# Editing a nanobody against S100-B

S100-B is a small calcium-binding protein of jawed vertebrates. The site considered here spans its central helices, the loop between them and its C-terminal helix and tail.

Target sequence: MSELEKAMIAIIEAFHQYSGKEGDKHKLKKSELKELINNELSHFLGEIKDQETVDKVMEALDCDGDAECDFQEFVAFIAMVTAACHEFFEQE

The binder is a 116-residue nanobody that starts as: QLQLVESGGGLVQAGGSMRLSCAASGSPQFYYEGWHRQAPGKQRELVAAILGEFTRYDDSVKGRFTISRDNTKNTVYLQMNSLKVEDTAVYYCARRDLLHPRPDYWGQGTQVTVSS

Numbering runs sequentially along each chain and follows no antibody scheme. All structures here are predictions, and the changes in binding are computed from them rather than measured. Each variant is made from the template, the best design so far, and compared with it.

## A49F/L51F

In the binder's CDR2, A49 rests against target F88, and L51 against target C85 and F88. Does making both phenylalanine sacrifice binding strength?

Yes, predicted strength falls, and the template stays. The variant has no reliable placement on the target. Two added rings may crowd the C-terminal helix, but we cannot separate their effects.

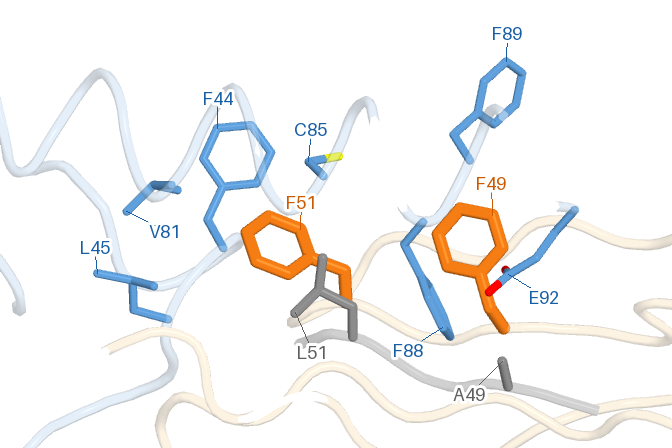
A49F/L51F near target F44, C85, F88 and F89, with old side chains gray, new ones orange and target residues blue. Throughout, dashed lines are the polar contacts of just the one model drawn; only those that persist from model to model count as bonds in the text.

## G52W/R96Y/L99F

Binder G52, in CDR2, grazes target H43 and F44. In CDR3, R96 forms a salt bridge with target E87, while L99 touches target V57, A60 and F77. Is making all three aromatic an improvement or a regression?

A large regression in predicted binding, so the edits are dropped. No trustworthy complex emerges. The removed charge and the added bulk are both plausible causes.

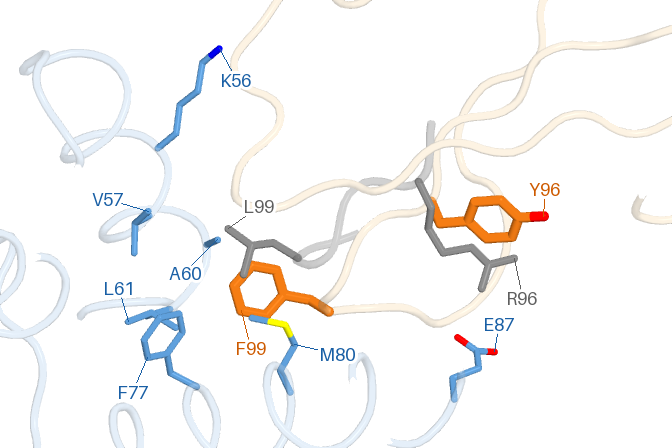
R96Y and L99F with target V57, A60, F77 and E87.

## G52N

With no side chain, binder G52 only brushes target H43 and F44. Is binding gained or reduced with asparagine here?

Gained, by prediction, and this variant becomes the template. N52 lies against both residues and hydrogen-bonds to the backbone of target S42 and H43. Neighbouring binder E53 trades its backbone-to-backbone bond with H43 for another hydrogen bond to that residue. A small amide probably suits the exposed backbone at this helix end.

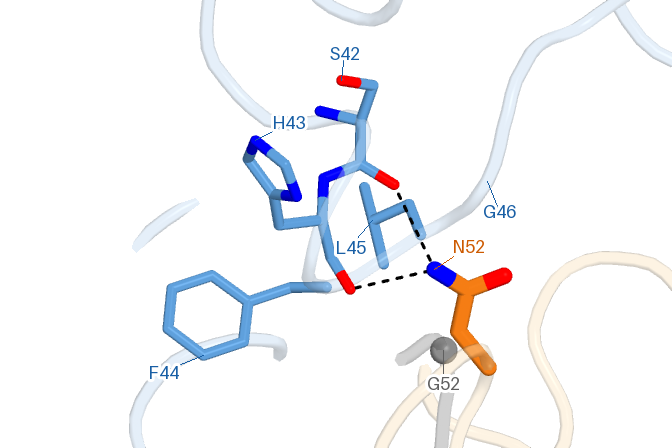
G52N beside target S42, H43 and F44.

## E53H

Binder E53, in CDR2, leans on target H43 and hydrogen-bonds to it. What should we expect from histidine?

Probably diminished binding, so E53 stays. H53 still touches target H43 but makes no hydrogen bond, and binder N52 slips off target F44. A carboxylate seems a better partner for this histidine than another imidazole.

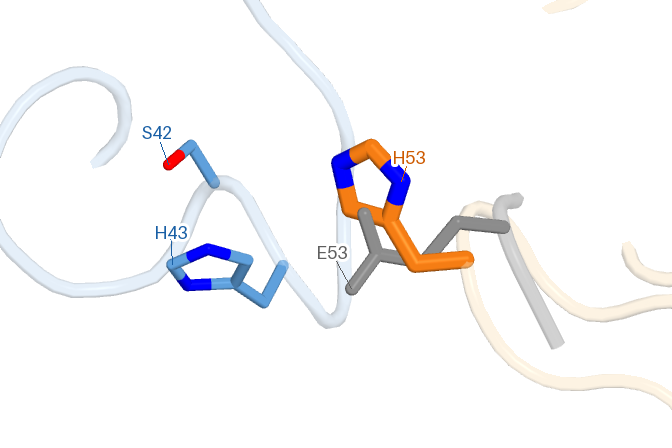
E53H beside target S42 and H43.

## R56M

In CDR2, R56 lies along target F88 and F89 and hydrogen-bonds to the backbone of target F88 and Q91. Would you say methionine raises binding?

It doesn't; it lowers predicted binding, and R56 is kept. The modelled complex is too uncertain to inspect. Methionine offers a long nonpolar chain but cannot donate arginine's hydrogen bonds, which may account for the loss.

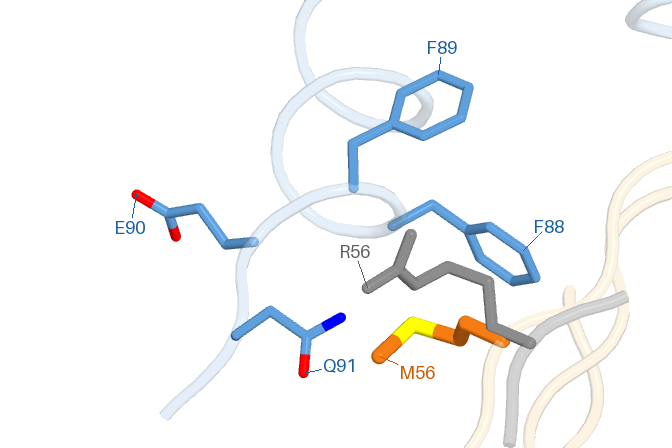
R56M with target F88, F89, E90 and Q91.

## F54E/R96Y

F54, in CDR2, sits among target F44, F88 and F89, and binder R96 pairs with target E87. Which binds more strongly, F54E/R96Y or the template?

The template, by a wide predicted margin, so it stands. The variant finds no convincing binding arrangement. Placing a charge among phenylalanines is probably costly, though the salt bridge is removed at the same time.

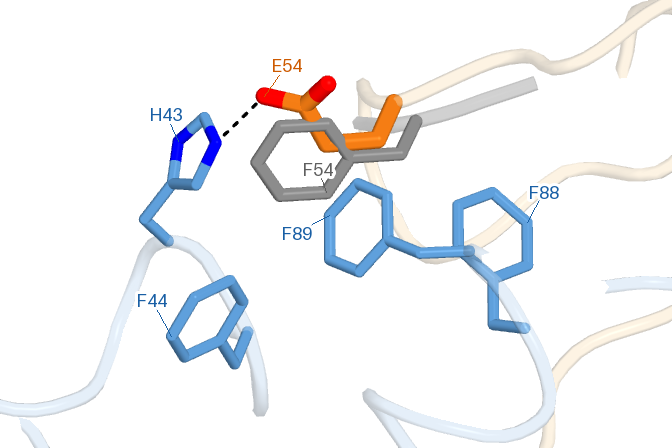
F54E with target H43, F44, F88 and F89.

## F30L/L98F

F30, in CDR1, contacts target L45, I48, T53 and V57, while L98, in CDR3, touches target A84. Does swapping their side chains sacrifice binding strength?

No, predicted strength improves, and both edits enter the template. L30 meets target T53, K56 and V57, and F98 spans target L45 and A84. Binder L51 also reaches target F44, and binder Q29 gains a hydrogen bond to target T53. The ring may fit better on CDR3, but neither edit is tested alone.

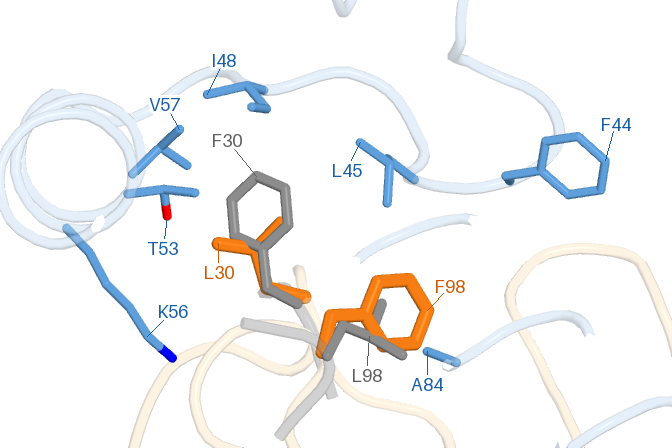
F30L/L98F with target L45, I48, T53, K56, V57 and A84.

## P103A

P103, in CDR3, has no lasting contact with the target. Is alanine an improvement or a regression?

A predicted improvement, and it is carried forward. A103 makes no lasting contact either, and binder Q29 loses its bond to target T53, so the contacts do not explain the gain. Removing proline's constraint might let the loop settle differently.

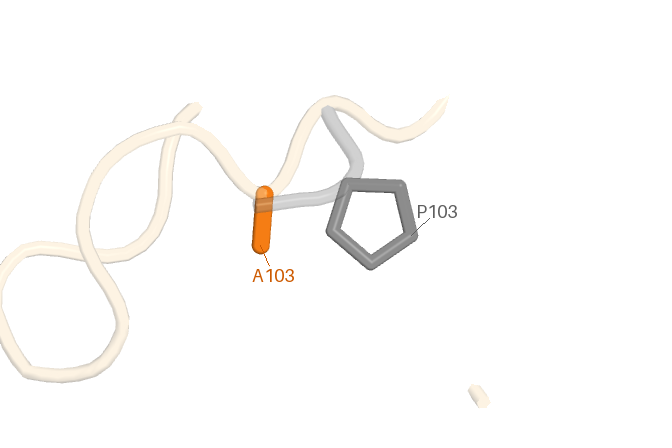
P103A, with no target residue near enough to draw.

## Q29F

In CDR1, Q29 touches target I48 and hydrogen-bonds to the backbone of target E47. Is binding gained or reduced with phenylalanine?

Neither; computed binding is about the same, and the template keeps Q29. The ring settles against target I37, L45, I48, T53 and V57. Binder F98 picks up target V81, while binder L99 leaves target A60. The new packing may roughly repay the lost hydrogen bond.

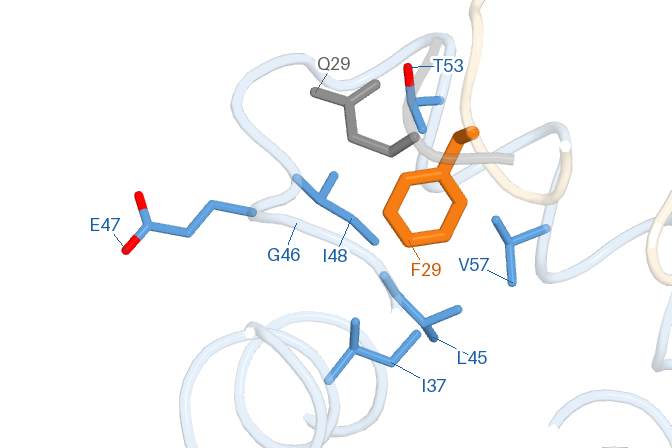
Q29F with target I37, L45, E47, I48, T53 and V57.

## Q29F/D104Y

Binder Q29 holds the target loop at E47 and I48, whereas D104, in CDR3, has no regular target partner. What should we expect from making both aromatic?

Probably unchanged binding, and neither edit is adopted. F29 covers target L45, I48, T53 and V57, while Y104 only skims target E87. Binder N52 and L99 lose some packing. The tyrosine seems to add little.

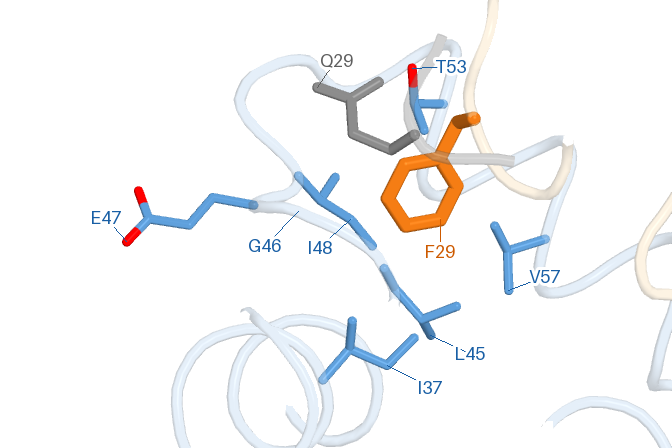
Q29F among target L45, I48, T53 and V57.

## Y32T/A49R/R56L

Y32, in CDR1, touches target A84 and F88 and hydrogen-bonds to target E87. Binder A49 and R56 also meet F88, with R56 bonding to the target backbone there and at Q91. Does Y32T/A49R/R56L raise binding?

It doesn't; predicted binding drops, and the template stays. All three new residues touch target F88, and R49 bonds to its backbone. The hydrogen bonds from binder positions 32 and 56 are gone, however, and apparently neither R49 nor new contacts elsewhere with target K56 make up for them.

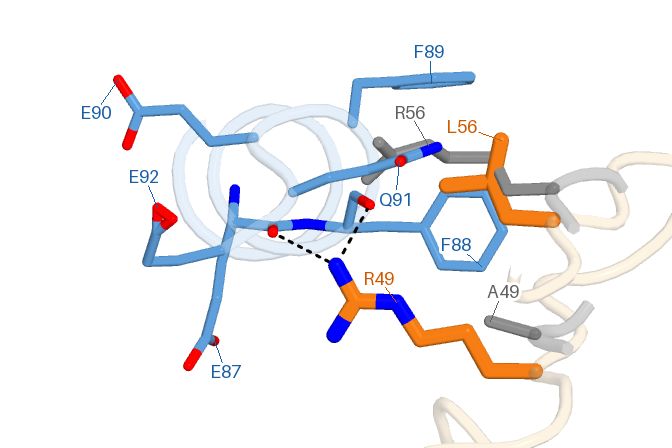
A49R and R56L with target E87, F88, F89 and Q91.

## R102G/D104Y

Neither R102 nor D104, both in CDR3, engages the target consistently. Which binds more strongly, R102G/D104Y or the template?

Neither; their predicted binding looks equivalent, so the template is retained. G102 finds no partner, and Y104 scarcely reaches target E87. These side chains may be too peripheral for this exchange to matter.

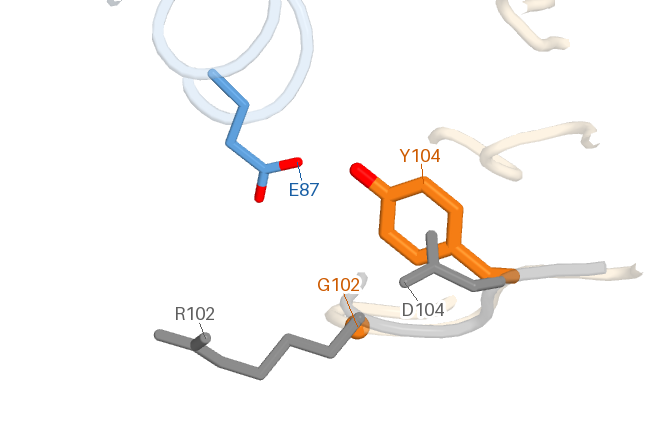
R102G/D104Y with target E87.

## Q29F/H100R/D104N

Binder Q29 still contacts target I48 and the backbone of E47, while H100 and D104, in CDR3, lack stable target contacts. Is Q29F/H100R/D104N an improvement or a regression?

An improvement in modelled binding, and this becomes the template. F29 lies on target L45, I48, T53 and V57, and binder F98 gains target V81. Since Q29F alone performs on par, the CDR3 edits probably contribute, by themselves or together with the ring. Yet neither R100 nor N104 holds the target, so contacts leave the gain unexplained. A more positive loop could suit this acidic protein.

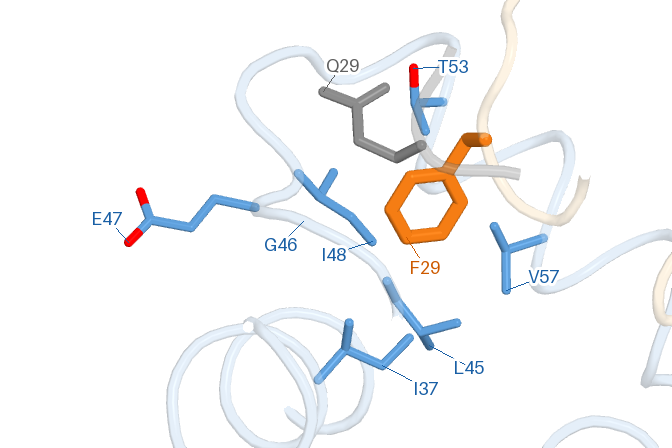
Q29F beside target L45, E47, I48, T53 and V57.

## Y32H/L51M

Binder Y32 rests on target E87 and F88 and hydrogen-bonds to E87. Binder L51 fits between target F44, C85 and F88. Is binding gained or reduced with Y32H/L51M?

Reduced, the prediction says, and both edits are set aside. H32 keeps only target F88, while M51 exchanges target F44 for F89. Histidine's shorter reach, methionine's shifted packing or both could be responsible.

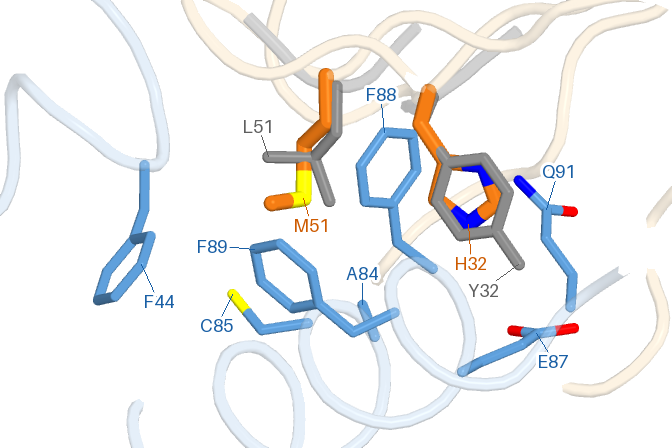
Y32H/L51M with target F44, C85, E87, F88 and F89.

## L51H

Binder L51 occupies the nonpolar space bordered by target F44, C85 and F88. What is the expected outcome of putting histidine there?

Probably much weaker binding, so leucine stays. H51 keeps target F88 and bonds to the backbone of F44, but no longer packs against F44 or C85. Binder N52 and F98 also lose packing. A new hydrogen bond seems poor compensation for placing a polar ring in this greasy spot.

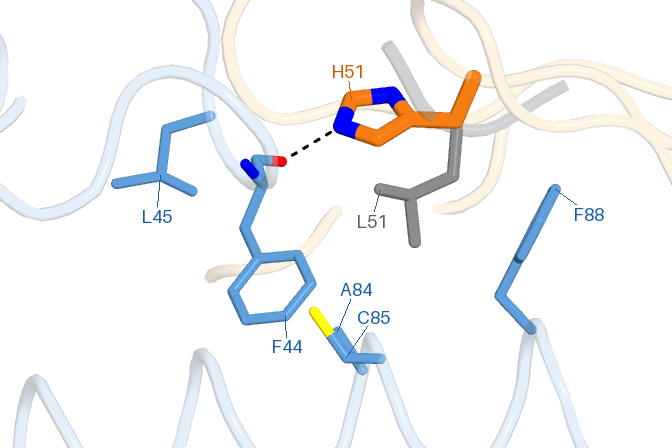
L51H with target F44, C85 and F88.

## F54L

Binder F54 nestles among target F44, F88 and F89. Which binds more strongly, the leucine variant or the template?

The template is predicted to be far stronger, and it is kept. L54 touches the same phenylalanines, but neighbouring binder E53 loses its hold on target H43. Hydrophobicity alone appears insufficient: the ring's size and flat face may both fill the cluster and position CDR2.

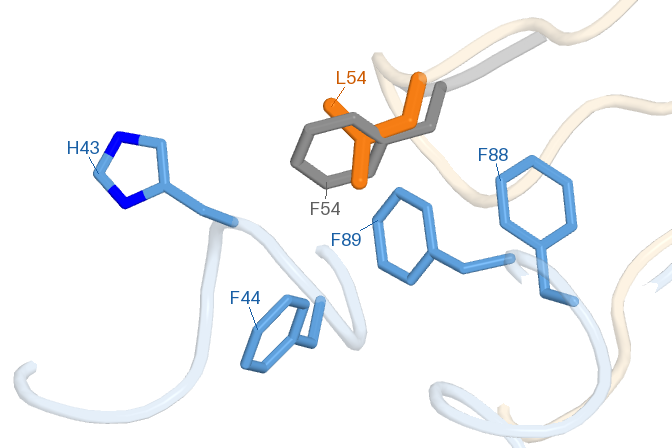
F54L with target H43, F44, F88 and F89.

## The resulting design

The best design carries Q29F/F30L/G52N/L98F/H100R/P103A/D104N. Its predicted binding is far better than that of the starting nanobody, and its interface is modelled with confidence.

Final sequence: QLQLVESGGGLVQAGGSMRLSCAASGSPFLYYEGWHRQAPGKQRELVAAILNEFTRYDDSVKGRFTISRDNTKNTVYLQMNSLKVEDTAVYYCARRDFLRPRANYWGQGTQVTVSS

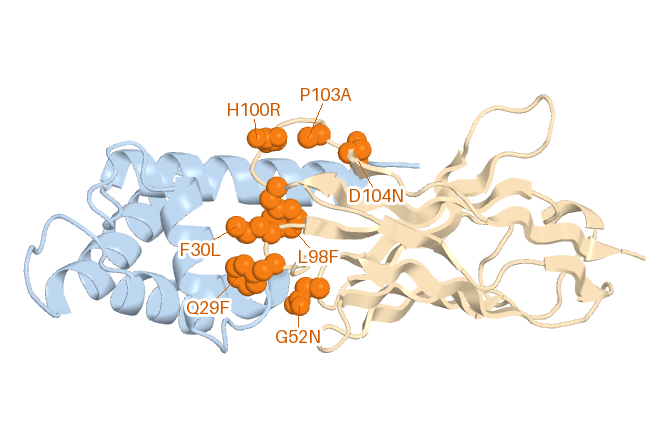
The whole final complex, with the target pale blue, the binder pale orange and side chains that differ from the start as orange spheres.

## What does S100-B want from a binder?

The predictions favor a hydrophobic core edged with hydrogen bonds. Around target F44 and F88, they prefer leucine at binder position 51 and phenylalanine at 54. Binder F29, L30, F98 and L99 cover the adjoining surface, including target L45, V57, F77 and A84, although none of these four is shown to bring a gain alone.

At the rim, they favor a small amide at binder position 52 for the backbone of target S42 and H43, glutamate at 53 for H43, and arginine at 56 for the target's C-terminal backbone. Binder Y32 and R96 both engage target E87 and look worth keeping, though that evidence comes from combined edits. CDR3 positions without direct contacts also deserve attention, as P103A shows.

The predictions discourage polar or smaller replacements in the CDR2 core, as in L51H and F54L, crowding positions 49 and 51 with rings together, and giving up the rim's hydrogen bonds at positions 53 and 56.